# Mutating a minibinder against a Pseudomonas lipoprotein

The surface this binder covers is a stretch of β-strands and neighbouring loops on a Pseudomonas lipoprotein. The strands present hydrophobic side chains among small glycines and serines, while the loops carry several charges. The binder, 74 residues long, meets this surface with its own strands and loops.

Target sequence: MCRFLLCALLAVCSGCAKDHAKPPANLNYVSVERESFRLYAIRYQSDVDVLDLFNRGEGVGMASGTLECALADDHDFSVDKAMQFSAVGLIDSDVSKREKEKSSYLTSAFLVETSSDRSSQRYLSTTELNNLLSNKTQIPCKVVITAFGYKTYYSNTMNIPTADLLREINKPE

Starting binder: MRQRVFSRDARDDEGQSLYLQAYLPIGDPPAVVMVPRGGEVRTLRFPLPPVDNDDEEAVDRAMDELVELVKAAR

Here is the predicted structure of the unmutated complex.
Amino acid sequence: MCRFLLCALLAVCSGCAKDHAKPPANLNYVSVERESFRLYAIRYQSDVDVLDLFNRGEGVGMASGTLECALADDHDFSVDKAMQFSAVGLIDSDVSKREKEKSSYLTSAFLVETSSDRSSQRYLSTTELNNLLSNKTQIPCKVVITAFGYKTYYSNTMNIPTADLLREINKPE
Amino acid sequence: MRQRVFSRDARDDEGQSLYLQAYLPIGDPPAVVMVPRGGEVRTLRFPLPPVDNDDEEAVDRAMDELVELVKAAR
């Protein structure tokens, strides 16, 4: 019986995962713009190079990196408690490519509802988004980085002004 | 060395839009793909060899392979 419990400590194996001891990055919001019907470009900056946190002598390195934003009142960013309503996407450098210093990042985000068993995510409609965001002035976001063998890394909270996101949601196609 | 996001706007075998955004592996971790489809977004992982993210031809080949892997994973 215990074998499944031991093997199932994948998401929250705090006794097995190492503490990375990396201080949370401070993020600064820059802008949000709709790229396409269902994709929103969020630009932001960080005081730490979040894409390099687990490289160099860390073994496996970064497995994934996302920006996650809470679109409703649930602000639990832990990876084992997926938020029902969120903006989410992969973290990219907002640099042309060379080695330009860049603490600047871009995330092309999907605005989604995650099912209660966390097995699927669906797009939120314009009507649903307007309803969800009608009472909010700020949308909290965190950078979330995973690397095998380490506890999940979370940045400090960055807020997107709700008005900026609503403006982009309500633009004509 | 720096992880980058690449995207493709392709079509599946039935002509429906297939957009994906991906990390291509730069070391041991697999490719990570986010793909909206059929009103849903899925995150998929595929073991691929490391790809030099500054080599446009290698990136194009890896992304073409990812499109086919995503189509097969339906």

Nothing here has been tested at the bench: all structures and effects on binding are computed. Each design mutates the incumbent, meaning the best binder so far, and is compared with it.

## 1. Y23E

Modelling of Y23E against the target places it below the incumbent. The binder's strand residue Tyr23 rests against target Met62, Ser64, Gly65, Leu90 and Ile91, and hydrogen-bonds to the backbone of Gly65 and Ile91. Glutamate keeps the Gly65 bond and Leu90 contact and adds a bond to Ser64, but lets go of Met62 and Ile91. A small charged group is probably a poor substitute for a ring in this partly hydrophobic site, and Tyr23 stays.

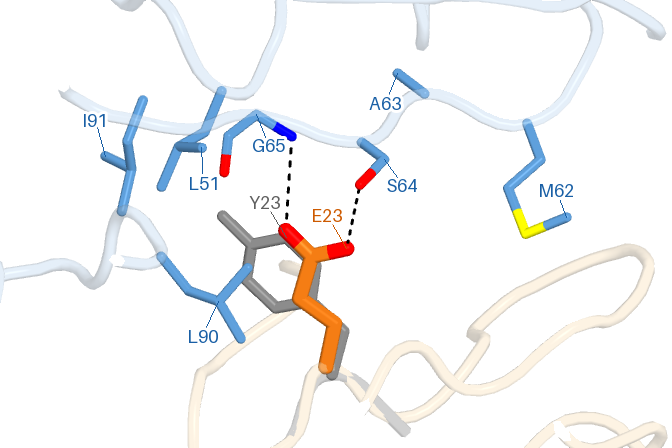
Y23E, with the old side chain in gray, the new one in orange and target residues, including Met62, Gly65, Leu90 and Ile91, in blue. In every panel, a dashed line is a polar contact in that particular model; the text goes by what most predictions agree on, which may be fewer bonds.

## 2. R4D

Predicted binding of the R4D variant is severely impaired. Arg4, in the binder's N-terminal loop, only grazes target Asp92. Aspartate puts a negative charge beside that carboxylate, so repulsion is the likely cause. Even a residue with little direct contact can matter through its charge. The mutation is dropped.

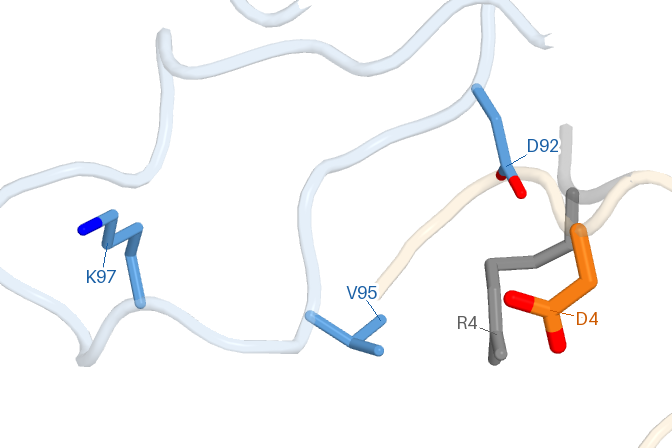
R4D near target Asp92, Val95 and Lys97.

## 3. R2V and Y23R

For R2V with Y23R, the computed call is much worse. The binder's loop residue Arg2 forms a salt bridge with target Asp49 and a hydrogen bond with Ser93, whereas valine merely brushes Ser93. Arginine at binder position 23 keeps target Met62 and the Ile91 backbone bond, but loses Ser64, Gly65 and Leu90. The cost cannot be divided between the two mutations, and neither is kept.

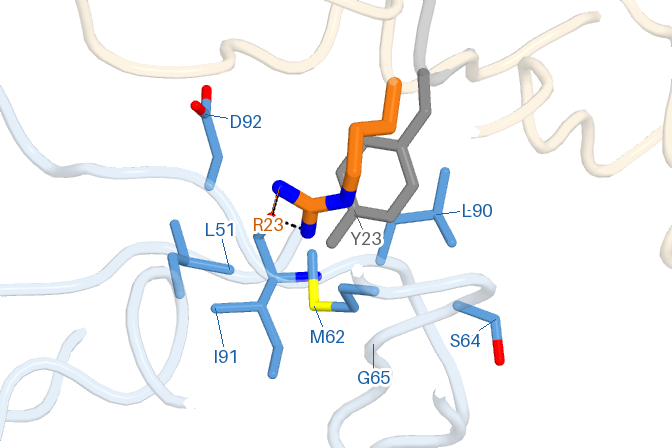
Y23R among target Met62, Ser64, Gly65, Leu90 and Ile91.

## 4. M34L

The model places M34L below the incumbent. From a binder strand, Met34 reaches across target Val88, Gly89, Leu90 and Phe110. Leucine retains only Gly89 and Leu90. It is also hydrophobic, but shorter and branched, which suggests that this patch needs the reach and flexibility of methionine. Met34 stays.

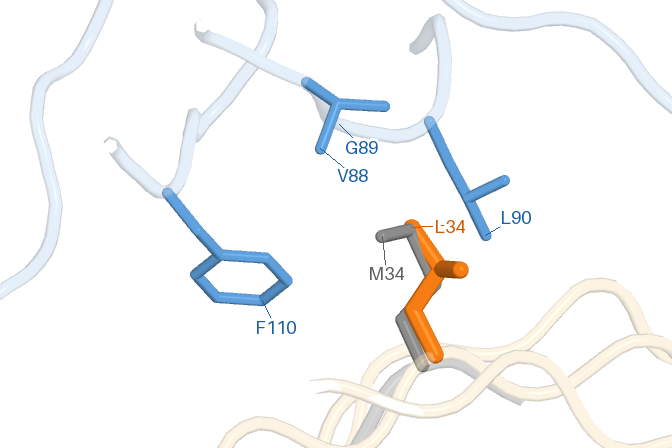
M34L against target Val88, Gly89, Leu90 and Phe110.

## 5. P29Y

Binding is predicted to weaken with P29Y. Pro29, in a binder loop, nestles against target Val60, Met62 and Ala63, while tyrosine touches Val60 alone. The compact proline ring plausibly fits this spot better and may also hold the loop in shape. The incumbent stands.

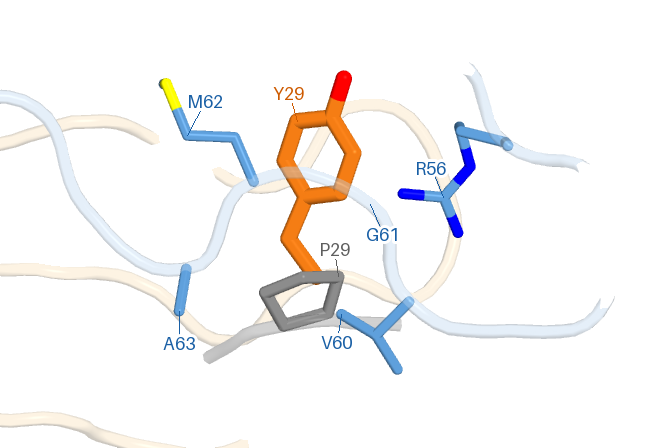
P29Y beside target Val60, Met62 and Ala63.

## 6. R45N

R45N draws a computed call of essentially no difference. The binder's strand residue Arg45 only skims target Ser64, and asparagine finds no lasting partner. Small contacts shift elsewhere, with binder Val32 meeting target Ser64 and binder Tyr23 easing away from target Ile91. Position 45 appears peripheral, and the mutation is not adopted.

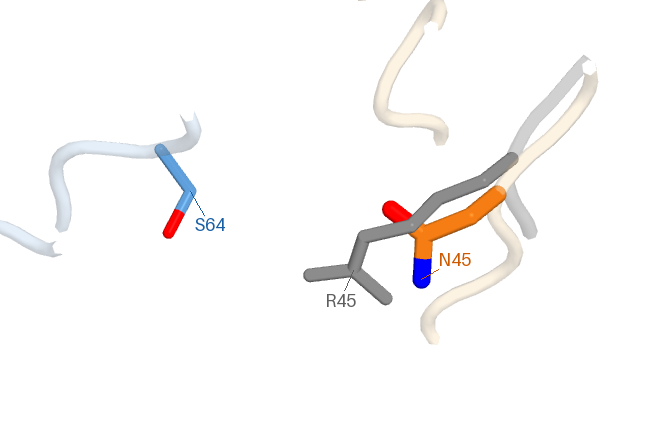
R45N near target Ser64.

## 7. N53L

Modelling puts N53L above the incumbent. Neither asparagine nor leucine at this binder loop position makes sustained contact with the target. Elsewhere, binder Arg2 picks up target Leu51 and binder Pro29 loses target Met62. These shifts do not explain the gain, which may arise within the binder itself. N53L is carried forward.

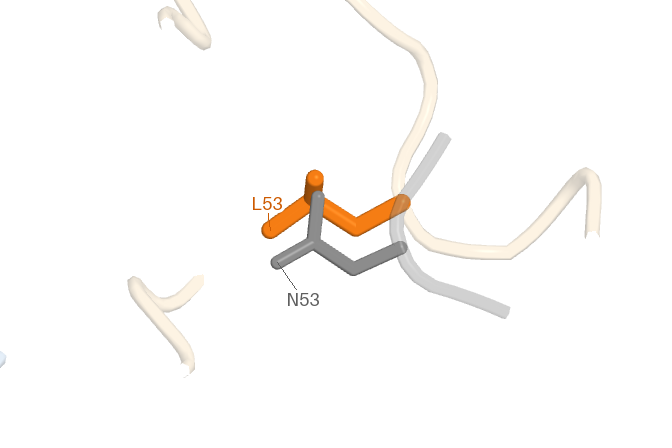
N53L, with no target residue close enough to be drawn.

## 8. Y23L

Predicted binding of the Y23L variant is badly impaired. In the incumbent, binder Tyr23 lies against target Met62, Ser64, Gly65 and Leu90 and bonds to the backbone of Gly65 and Ile91. With leucine the model cannot place the binder reliably, so no new contacts can be read. Leucine has neither the flat ring nor the hydroxyl. Taken with the glutamate result, this suggests that the site wants broad packing and hydrogen bonding together. Tyr23 stays.

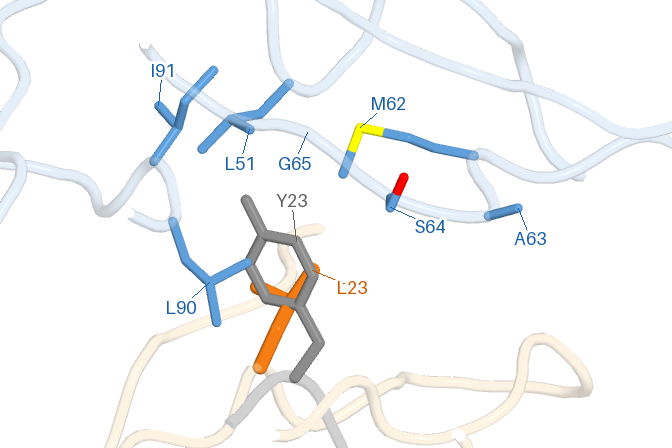
Y23L with target Met62, Ser64, Gly65, Leu90 and Ile91.

## 9. Q21L

For Q21L, the computed call is better. Gln21, on the same binder strand as Tyr23, hydrogen-bonds to the backbone of target Leu90 and Ser108 and leans on Phe110. Leucine gives up those bonds, keeps Phe110 and adds target Leu39, while binder Tyr19 loses its own contact with Phe110.

A buried amide must shed its water, so its hydrogen bonds can bring little net benefit. A nonpolar side chain probably suits the space between target Leu39 and Phe110 better. Q21L joins N53L in the incumbent.

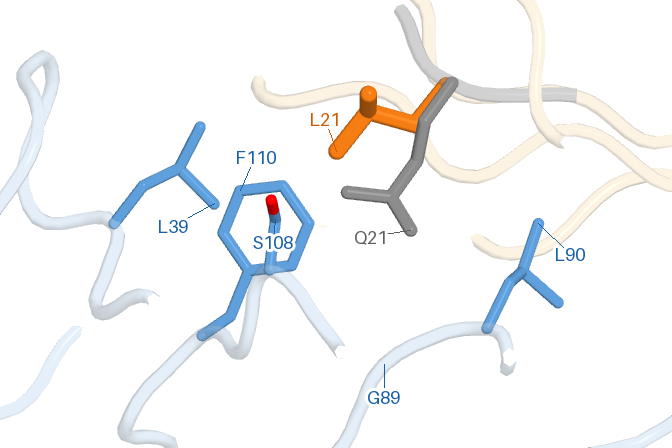
Q21L with target Leu39, Leu90, Ser108 and Phe110.

## 10. V5H and Y23T

The model ranks V5H with Y23T far below the incumbent. The binder's loop residue Val5 sits against target Leu90 and Asp92 and makes a backbone hydrogen bond to Asp92. Histidine is larger and more polar, while threonine at binder position 23 is much too short to span the tyrosine's site. The variant has no dependable bound arrangement. Losing Tyr23 could be enough, so the effect of His5 remains unknown. Both mutations are dropped.

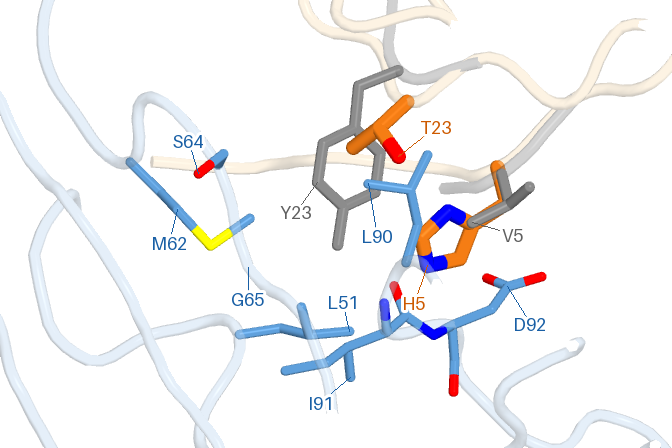
Y23T and V5H, with the variant laid onto the earlier design's pose, near target Met62, Gly65, Leu90, Ile91 and Asp92.

## 11. Y19V and I26P

Binding is predicted to suffer heavily with Y19V and I26P. The binder's strand residue Tyr19 contacts target Leu39, and its loop residue Ile26 has no regular partner on the target. The model settles on no convincing complex for the variant. Valine may fall short of Leu39, or proline may distort the loop, but the pair cannot distinguish these explanations. Neither is kept.

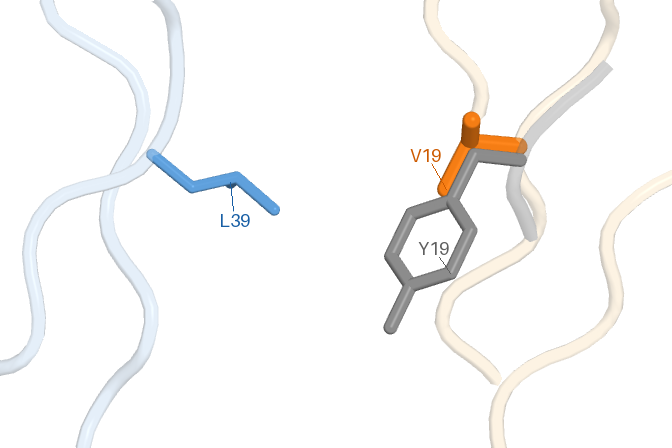
Y19V beside target Leu39.

## 12. A22W and G27Q

A22W with G27Q receives a computed call of much worse. Binder Ala22, between Leu21 and Tyr23 on the strand, is only just within reach of target Leu90, and binder Gly27, in the following loop, makes no persistent contact. The variant's placement is uncertain, and the old contacts do not explain the loss. Tryptophan might crowd the fold, or the loop might need the backbone freedom of glycine. The incumbent stands.

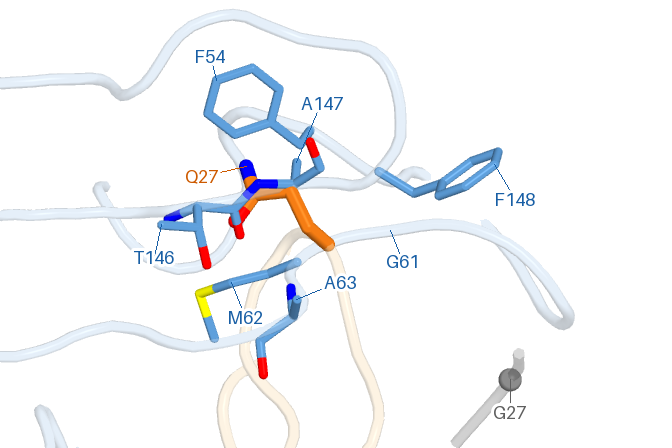
G27Q, with the variant laid onto the earlier design's pose, near target Phe54, Met62, Ala63 and Phe148.

## 13. R2E and V41A

Modelling places R2E with V41A far below the incumbent. Binder Arg2 pairs with target Asp49 and also contacts Leu51 and Ser93. The binder's strand residue Val41 lies against target Phe110 and Tyr123, and its backbone hydrogen-bonds to that of Gln121. No trustworthy complex emerges for the variant. Glutamate could repel Asp49, and alanine would offer the aromatic rings less surface, so either or both may be responsible. Both are discarded.

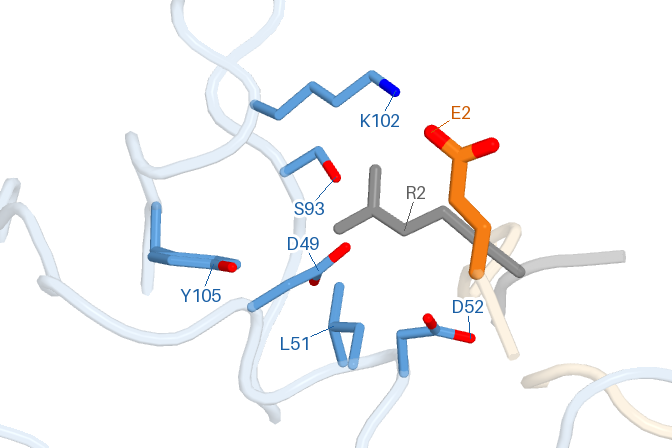
R2E, with the variant laid onto the earlier design's pose, near target Asp49, Leu51, Asp52 and Ser93.

## 14. P36A and E56D

Predicted binding is improved with P36A and E56D. The binder's strand residue Pro36 touches target Phe110 and Tyr123, while alanine keeps only Phe110. Binder position 56, in a helix, stays clear of the target as either glutamate or aspartate. Elsewhere, binder Tyr23 regains its packing against target Ile91, and binder Glu40 loses target Gln121 and Arg122.

The contacts give no clear reason for the gain. Removing a proline may relax the strand, but neither mutation is tested alone, so the credit belongs to the pair. Both are carried forward.

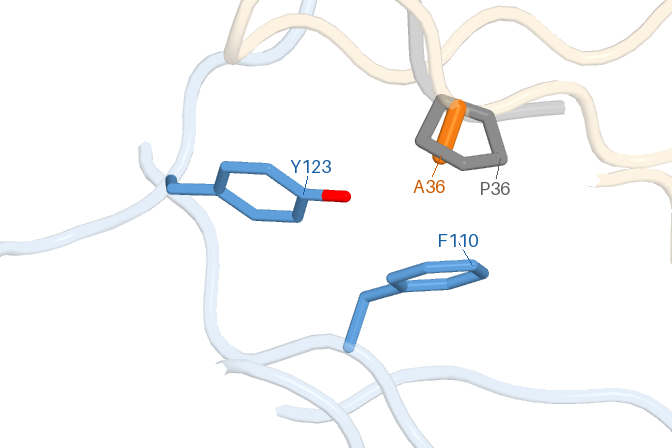
P36A beside target Phe110 and Tyr123.

## 15. M1E and R2N

For M1E with R2N, the computed call is about the same. Binder Met1 scarcely reaches target Arg56, and its replacement makes a backbone hydrogen bond to target Asn55. At binder position 2, asparagine loses the salt bridge to target Asp49, keeps Leu51 and also bonds to Asn55. The salt bridge therefore seems replaceable, at least in this pairing, where the new bonds may compensate. The incumbent is retained.

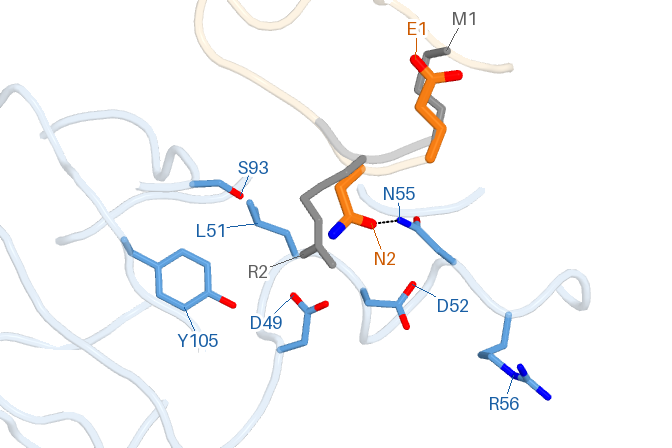
R2N and M1E near target Asp49, Leu51, Asn55 and Arg56.

## What this target wants from a binder

The best design overall is design 14, which carries Q21L, P36A, N53L and E56D and is predicted to bind far better than the starting binder. The model is confident of its interface.

Final binder: MRQRVFSRDARDDEGQSLYLLAYLPIGDPPAVVMVARGGEVRTLRFPLPPVDLDDDEAVDRAMDELVELVKAAR

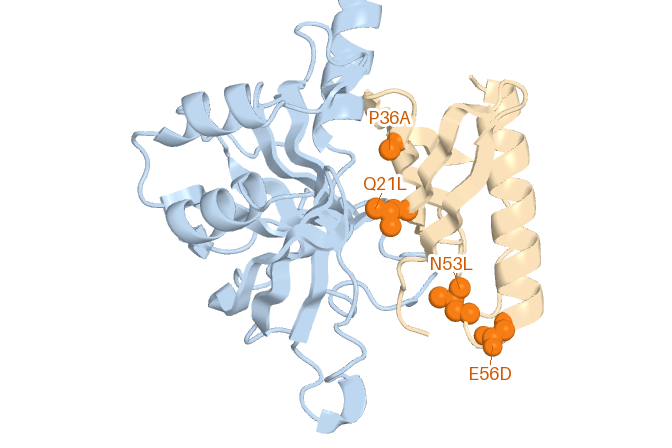
The whole final complex, with the target in pale blue, the binder in pale orange and the side chains that differ from the start as orange spheres.

The predictions favor tyrosine at binder position 23, where it packs between target Met62 and Leu90 and bonds to the backbone of Gly65 and Ile91. Every design that replaces it fares worse. They also favor hydrophobic cover around target Phe110: leucine at binder position 21, reaching target Leu39, and methionine at 34, spanning target Val88 to Leu90. Alanine at binder position 36 is favored together with Asp56, and the benefit of binder Leu53 remains unexplained.

Around this core, proline is preferred to tyrosine at binder position 29. Binder Val5 and Tyr19 contact target Leu90 and Leu39 respectively, while binder Gly39 and Val41 pair with the backbone of target Tyr123 and Gln121. These contacts are sensible to preserve, though none is tested alone. Binder position 45 tolerates asparagine, and position 2 can trade its salt bridge for polar contacts when changed along with position 1.

The predictions argue against negative charge at binder position 4, beside target Asp92, against shortening Met34 to leucine, and against giving up Tyr23. More tentatively, they discourage combining bulkier or stiffer residues in the strand and loop around Tyr23, even at positions that make little contact with the target.